Minibinder variants against a Pedobacter LytTR-type protein

The binder covers a surface made mostly of strands, with a few adjoining loop residues, on an HTH LytTR-type domain-containing protein from Pedobacter. This surface mixes hydrophobic side chains, charged groups and backbone atoms available for hydrogen bonding.

Target sequence: MQKIILNNELTLSFEPLGKRVRLVVSTTANELVCRKETIKNLTSFLKLEENHLFKGRLQLNKHGDIIELNIQNKPTALISSKDFEQILNNLQ

Starting binder sequence: MNPIARAQPAVAAGWRRAVRGVRETVAADPGLSPEEKRELRHQLQEKLLIYFRRQLNRVNALGALIAPLQAVARGTATEEDLEALRRAQ

All structures and binding outcomes described here are computed predictions, not measurements. Each design is compared with its parent, the best design so far, which at first is the starting binder.

Design 1. His42, on the binder's second helix, hydrogen-bonds to and rests against target Asp65. What does H42S do? Prediction: The mutation is tolerated, with about the same rank, and the parent stays. Ser42 hydrogen-bonds to target Lys82 instead, so one polar contact may make up for the other.

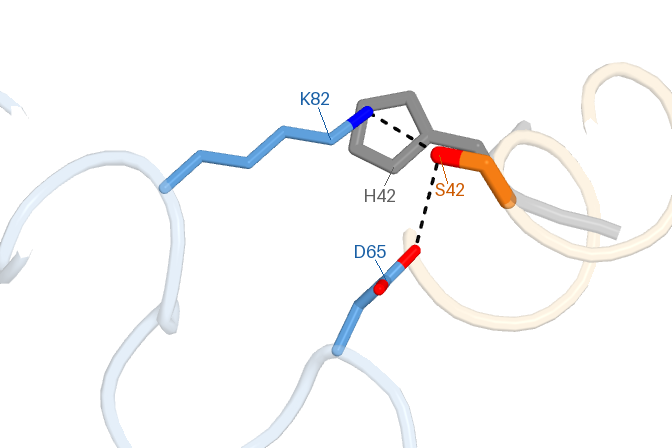
H42S near target Asp65 and Lys82, with the old side chain in gray, the new one in orange and target residues in blue. Here and below, any dashes link polar atoms that lie close in one sampled model; the text follows the consensus of the predictions, so the two can differ.

Design 2. Binder Asn60, also on helix 2, hydrogen-bonds to the backbone of target Thr76. How does N60D fare? Prediction: It ranks lower and is set aside, with no reliable bound structure to inspect. Aspartate has nearly the shape of asparagine but lacks its hydrogen-bond donor, which the target backbone may need.

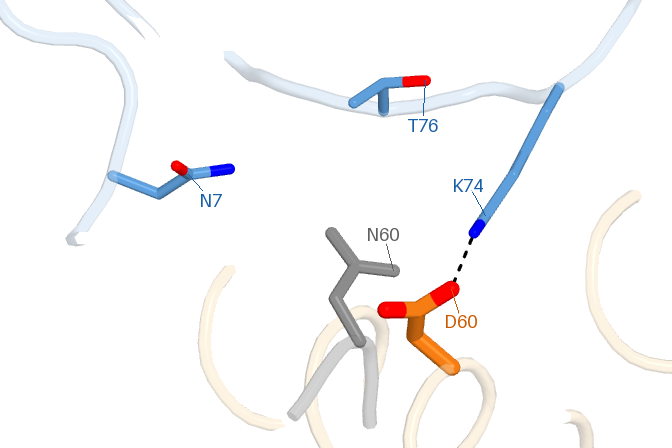
N60D with target Asn7, Lys74 and Thr76.

Design 3. Leu49 on binder helix 2 nestles among target Ile66, Leu78, Ile79 and Ser80. What follows from L49K? Prediction: This design is expected to bind more weakly, so leucine stays. Its placement on the target is uncertain, but burying a charge in this largely hydrophobic patch would probably be costly.

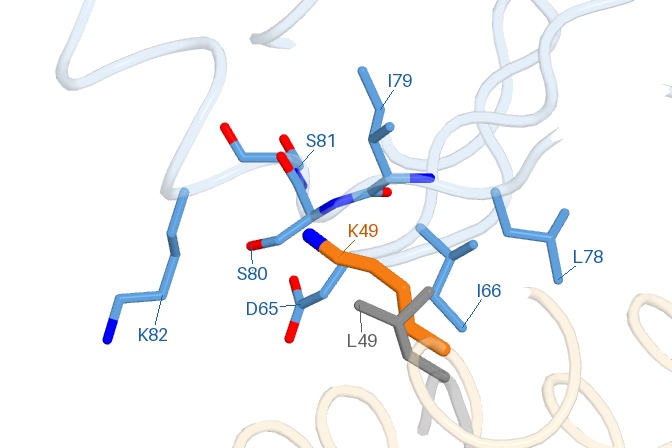
L49K laid onto the parent's pose, with target residues including Ile66, Leu78, Ile79 and Ser80.

Design 4. Gln8, on the binder's first helix, only grazes target Lys74 and Pro75. What happens when Q8N shortens it by one carbon? Prediction: The variant is a poorer predicted binder and is dropped. No dependable pose emerges, and the faint original contacts do not explain the loss.

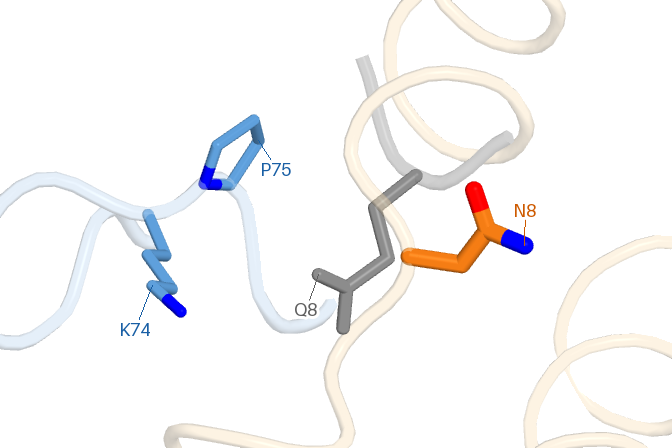
Q8N beside target Lys74 and Pro75.

Design 5. Binder Gln45 reaches from helix 2 to hydrogen-bond with the backbone of Asp65 in a target loop. What is the effect of Q45M? Prediction: The mutation is predicted to be damaging and is not kept. The new contacts cannot be assigned with confidence. Methionine is similar in length but has no amide, so loss of the backbone bond is a likely cause.

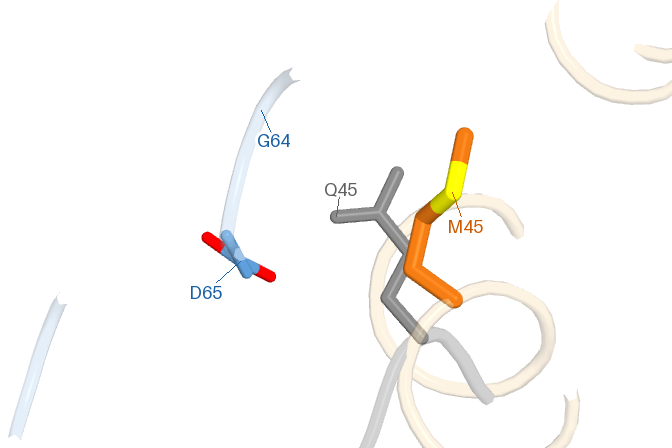
Q45M with target Gly64 and Asp65.

Design 6. Ala12 on binder helix 1 lies against target Pro75. How does A12K compare with the parent? Prediction: It ranks lower, and alanine is retained. The bound arrangement is unresolved, though a long, charged side chain may fit poorly where a methyl group lets the helix approach closely.

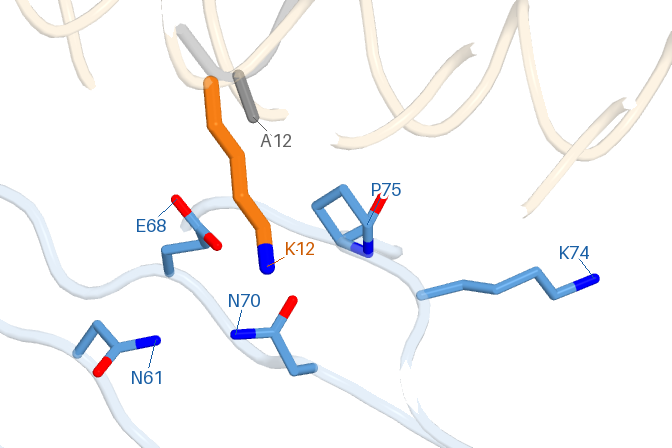
A12K laid onto the parent's pose, with target residues including Glu68, Lys74 and Pro75.

Design 7. Binder Arg16, on helix 1, leans on target His63 and forms a salt bridge with target Glu68. What comes of reversing its charge with R16E? Prediction: Modelled binding is weaker, and the parent stands. The variant has no trustworthy pose. Glutamate would replace the salt bridge with two nearby negative charges, a change this parent may have too little support elsewhere to absorb.

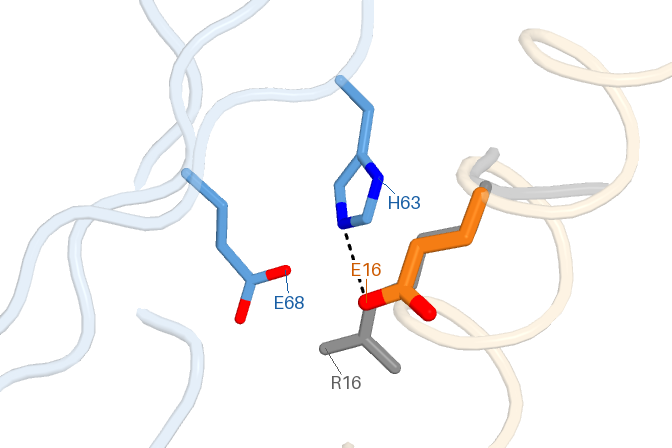
R16E with target His63 and Glu68.

Design 8. Val19, a turn further along binder helix 1, also touches target His63. Where does V19K rank? Prediction: It falls below the parent and is discarded. Its contacts are uncertain, but lysine's length and charge may be hard to accommodate where the compact valine meets the target.

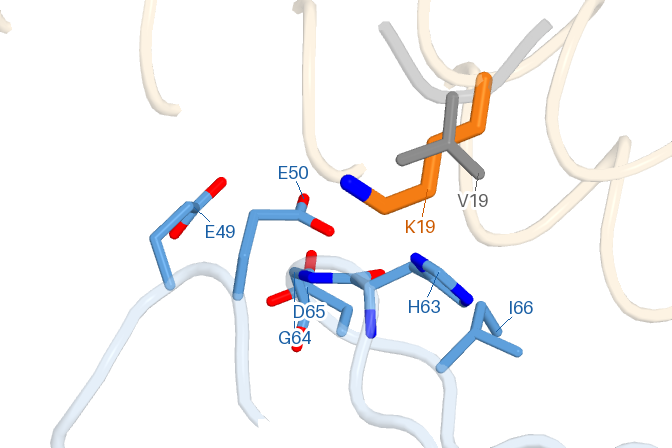
V19K with target residues including Glu50, His63 and Ile66.

Design 9. Binder Gln45 still makes its hydrogen bond to the backbone of target Asp65. What does Q45K bring? Prediction: The design is predicted to bind more weakly, so glutamine remains. No clear binding mode is found. With methionine and lysine both ranking lower, the position seems to need more than a long side chain, plausibly the hydrogen-bonding geometry of the amide.

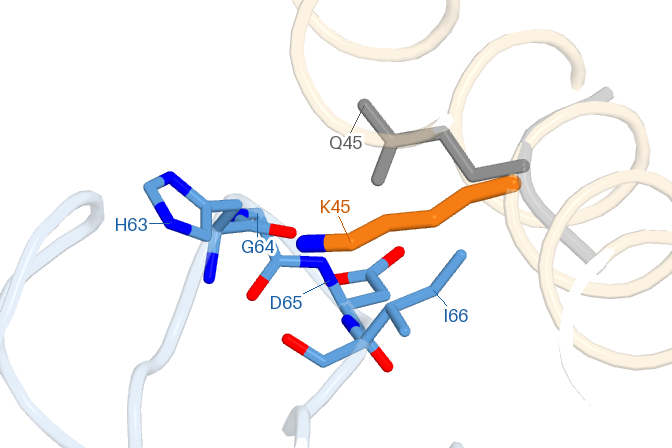
Q45K laid onto the parent's pose, with target His63, Gly64, Asp65 and Ile66.

Design 10. The binder's own Ala77 sits in a loop and has no lasting contact with the target. What does A77D do? Prediction: Computed binding is about the same, and the mutation is not carried forward. The aspartate makes no steady contact either, which probably explains why the added charge matters little.

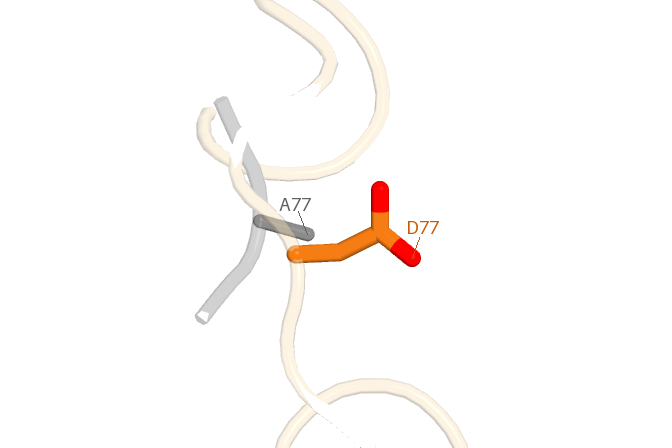
A77D on the binder, with no target residue close enough to be drawn.

Design 11. Binder Leu49 contacts target Ile66, Leu78, Ile79 and Ser80. How does its isomer fare in L49I? Prediction: This is a poorer predicted binder, and leucine is kept. The variant cannot be placed reliably. Isoleucine is hydrophobic too but branches closer to the backbone, so this result and that of L49K suggest that leucine's shape matters as well as its nonpolar character.

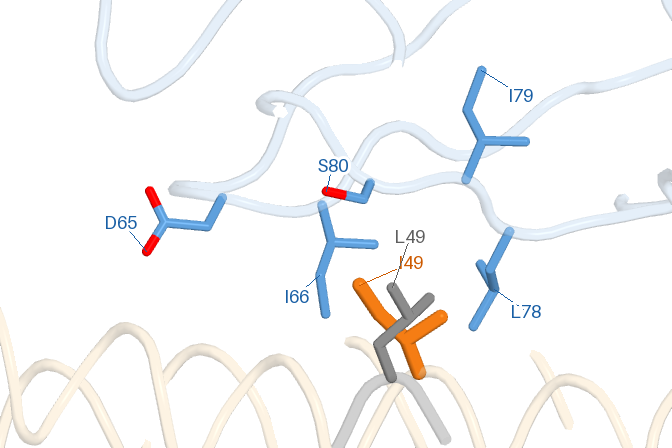
L49I with target Asp65, Ile66, Leu78, Ile79 and Ser80.

Design 12. Arg53 on binder helix 2 hydrogen-bonds to the backbone of target Leu78. What is the result of R53W? Prediction: The change is expected to be damaging and is left behind. There is no well-defined complex, but a rigid, bulky indole is unlikely to reach the strand's backbone as the flexible arginine does.

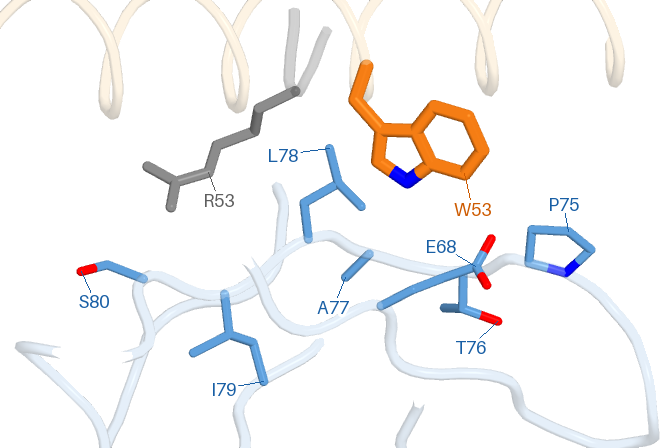
R53W with target residues including Thr76, Ala77, Leu78 and Ile79.

Design 13. Pro9 in binder helix 1 makes only glancing contact with target Pro75. What happens with P9H? Prediction: The design is predicted to bind far more tightly and becomes the parent. His9 settles against target Pro75, and its ring probably supplies packing that was missing. Replacing proline also restores a backbone NH group, which may steady the helix.

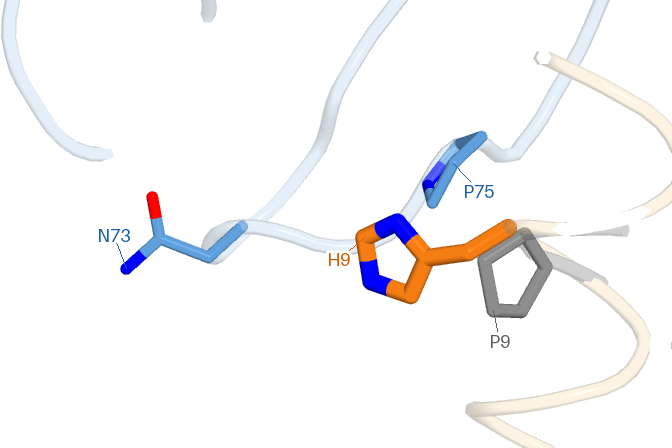
P9H with target Asn73 and Pro75.

Design 14. Binder Trp15, on helix 1, lies against target His63, Ile66, Glu68 and Leu78 and hydrogen-bonds to that glutamate. What does W15M do alongside His9? Prediction: It ranks far higher, and the design carrying P9H+W15M becomes the parent. Met15 keeps the contacts with target His63, Ile66 and Leu78 but gives up those with Glu68. Elsewhere, binder His9 gains a hydrogen bond to the backbone of target Asn73, while binder Val19 loses touch with target His63. The slimmer, flexible methionine may let the helix seat better, outweighing the lost contacts.

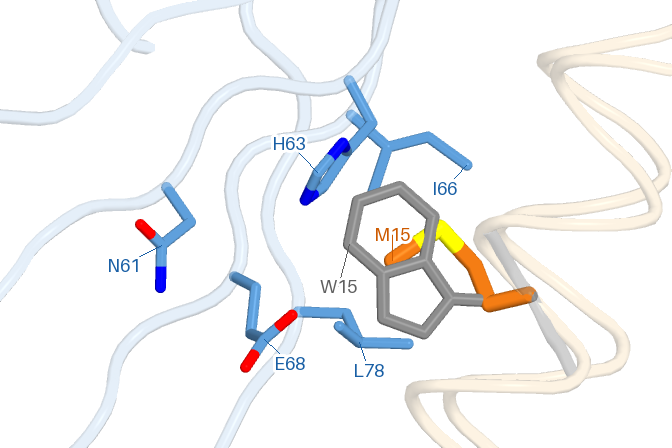
W15M with target Asn61, His63, Ile66, Glu68 and Leu78.

Design 15. In this parent, binder Arg16 still touches target His63 and pairs with target Glu68. How does R16E fare here? Prediction: It is tolerated, ranking about level with the parent, which is retained. Glu16 rests against target His63 without the salt bridge, and binder Val19 regains its contact with that histidine. The same mutation ranks lower in design 7, so the interface with His9 and Met15 appears to depend less on this charge pair.

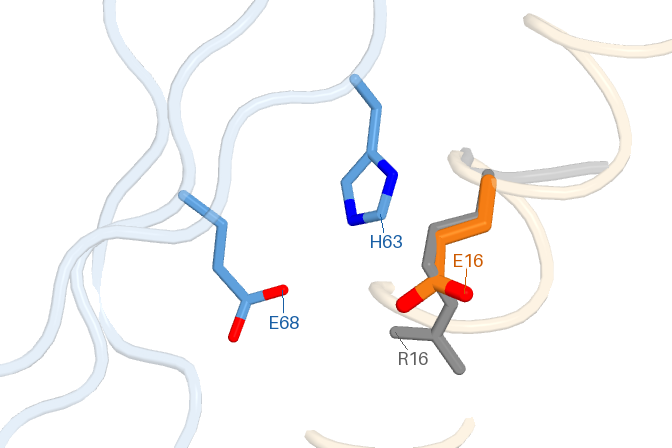
R16E beside target His63 and Glu68.

Design 16. What if R16K keeps the positive charge where binder Arg16 meets target His63 and Glu68? Prediction: Modelled binding is essentially unchanged, and arginine stays. Lys16 contacts target His63 but forms no salt bridge, again suggesting that the bridge is dispensable in this parent.

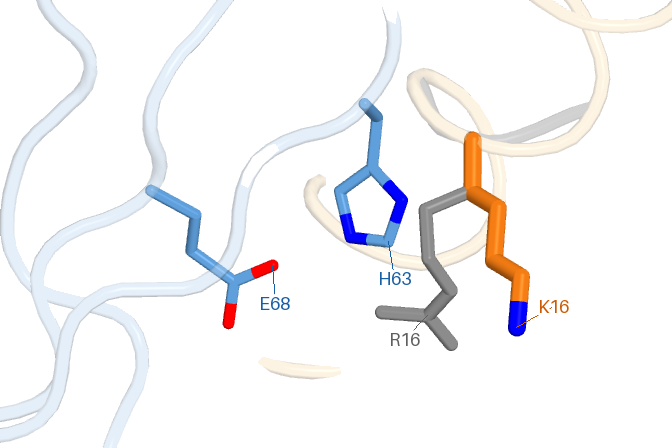
R16K with target His63 and Glu68.

The best design overall is design 14, carrying P9H+W15M. It ranks far higher than the starting binder, and its interface is predicted with confidence.

Final binder sequence: MNPIARAQHAVAAGMRRAVRGVRETVAADPGLSPEEKRELRHQLQEKLLIYFRRQLNRVNALGALIAPLQAVARGTATEEDLEALRRAQ

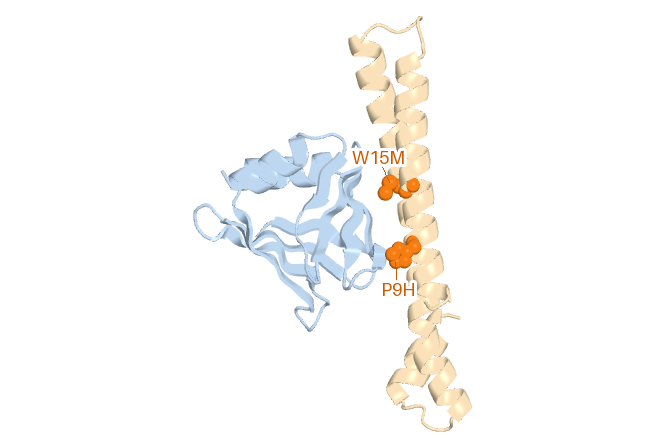
The whole final complex, with the target in pale blue, the binder in pale orange and the side chains changed by P9H+W15M as orange spheres.

What does this target want from a binder? The predictions favor two helices that combine close packing with hydrogen bonds to the target's backbone. On binder helix 1, they favor histidine over proline at position 9, along with a small Ala12 and Gln8, all against target Pro75. At position 15 they prefer flexible, hydrophobic methionine to tryptophan against target His63, Ile66 and Leu78. On helix 2, they favor Leu49 in the hydrophobic patch, with Gln45, Arg53 and Asn60 bonding to the backbone of target Asp65, Leu78 and Thr76, respectively. Binder Arg23 pairs with target Glu50 and binder Leu56 covers target Pro75 to Ala77, but neither is varied, so their importance is untested.

The predictions leave room for serine at binder position 42, aspartate at loop position 77 and, once His9 and Met15 are present, glutamate or lysine at 16. Judging from mutations of the starting binder, they argue against lysine at 12, 19, 45 or 49, isoleucine at 49, asparagine at 8, and giving up the amides at 45 and 60 or the arginine at 53.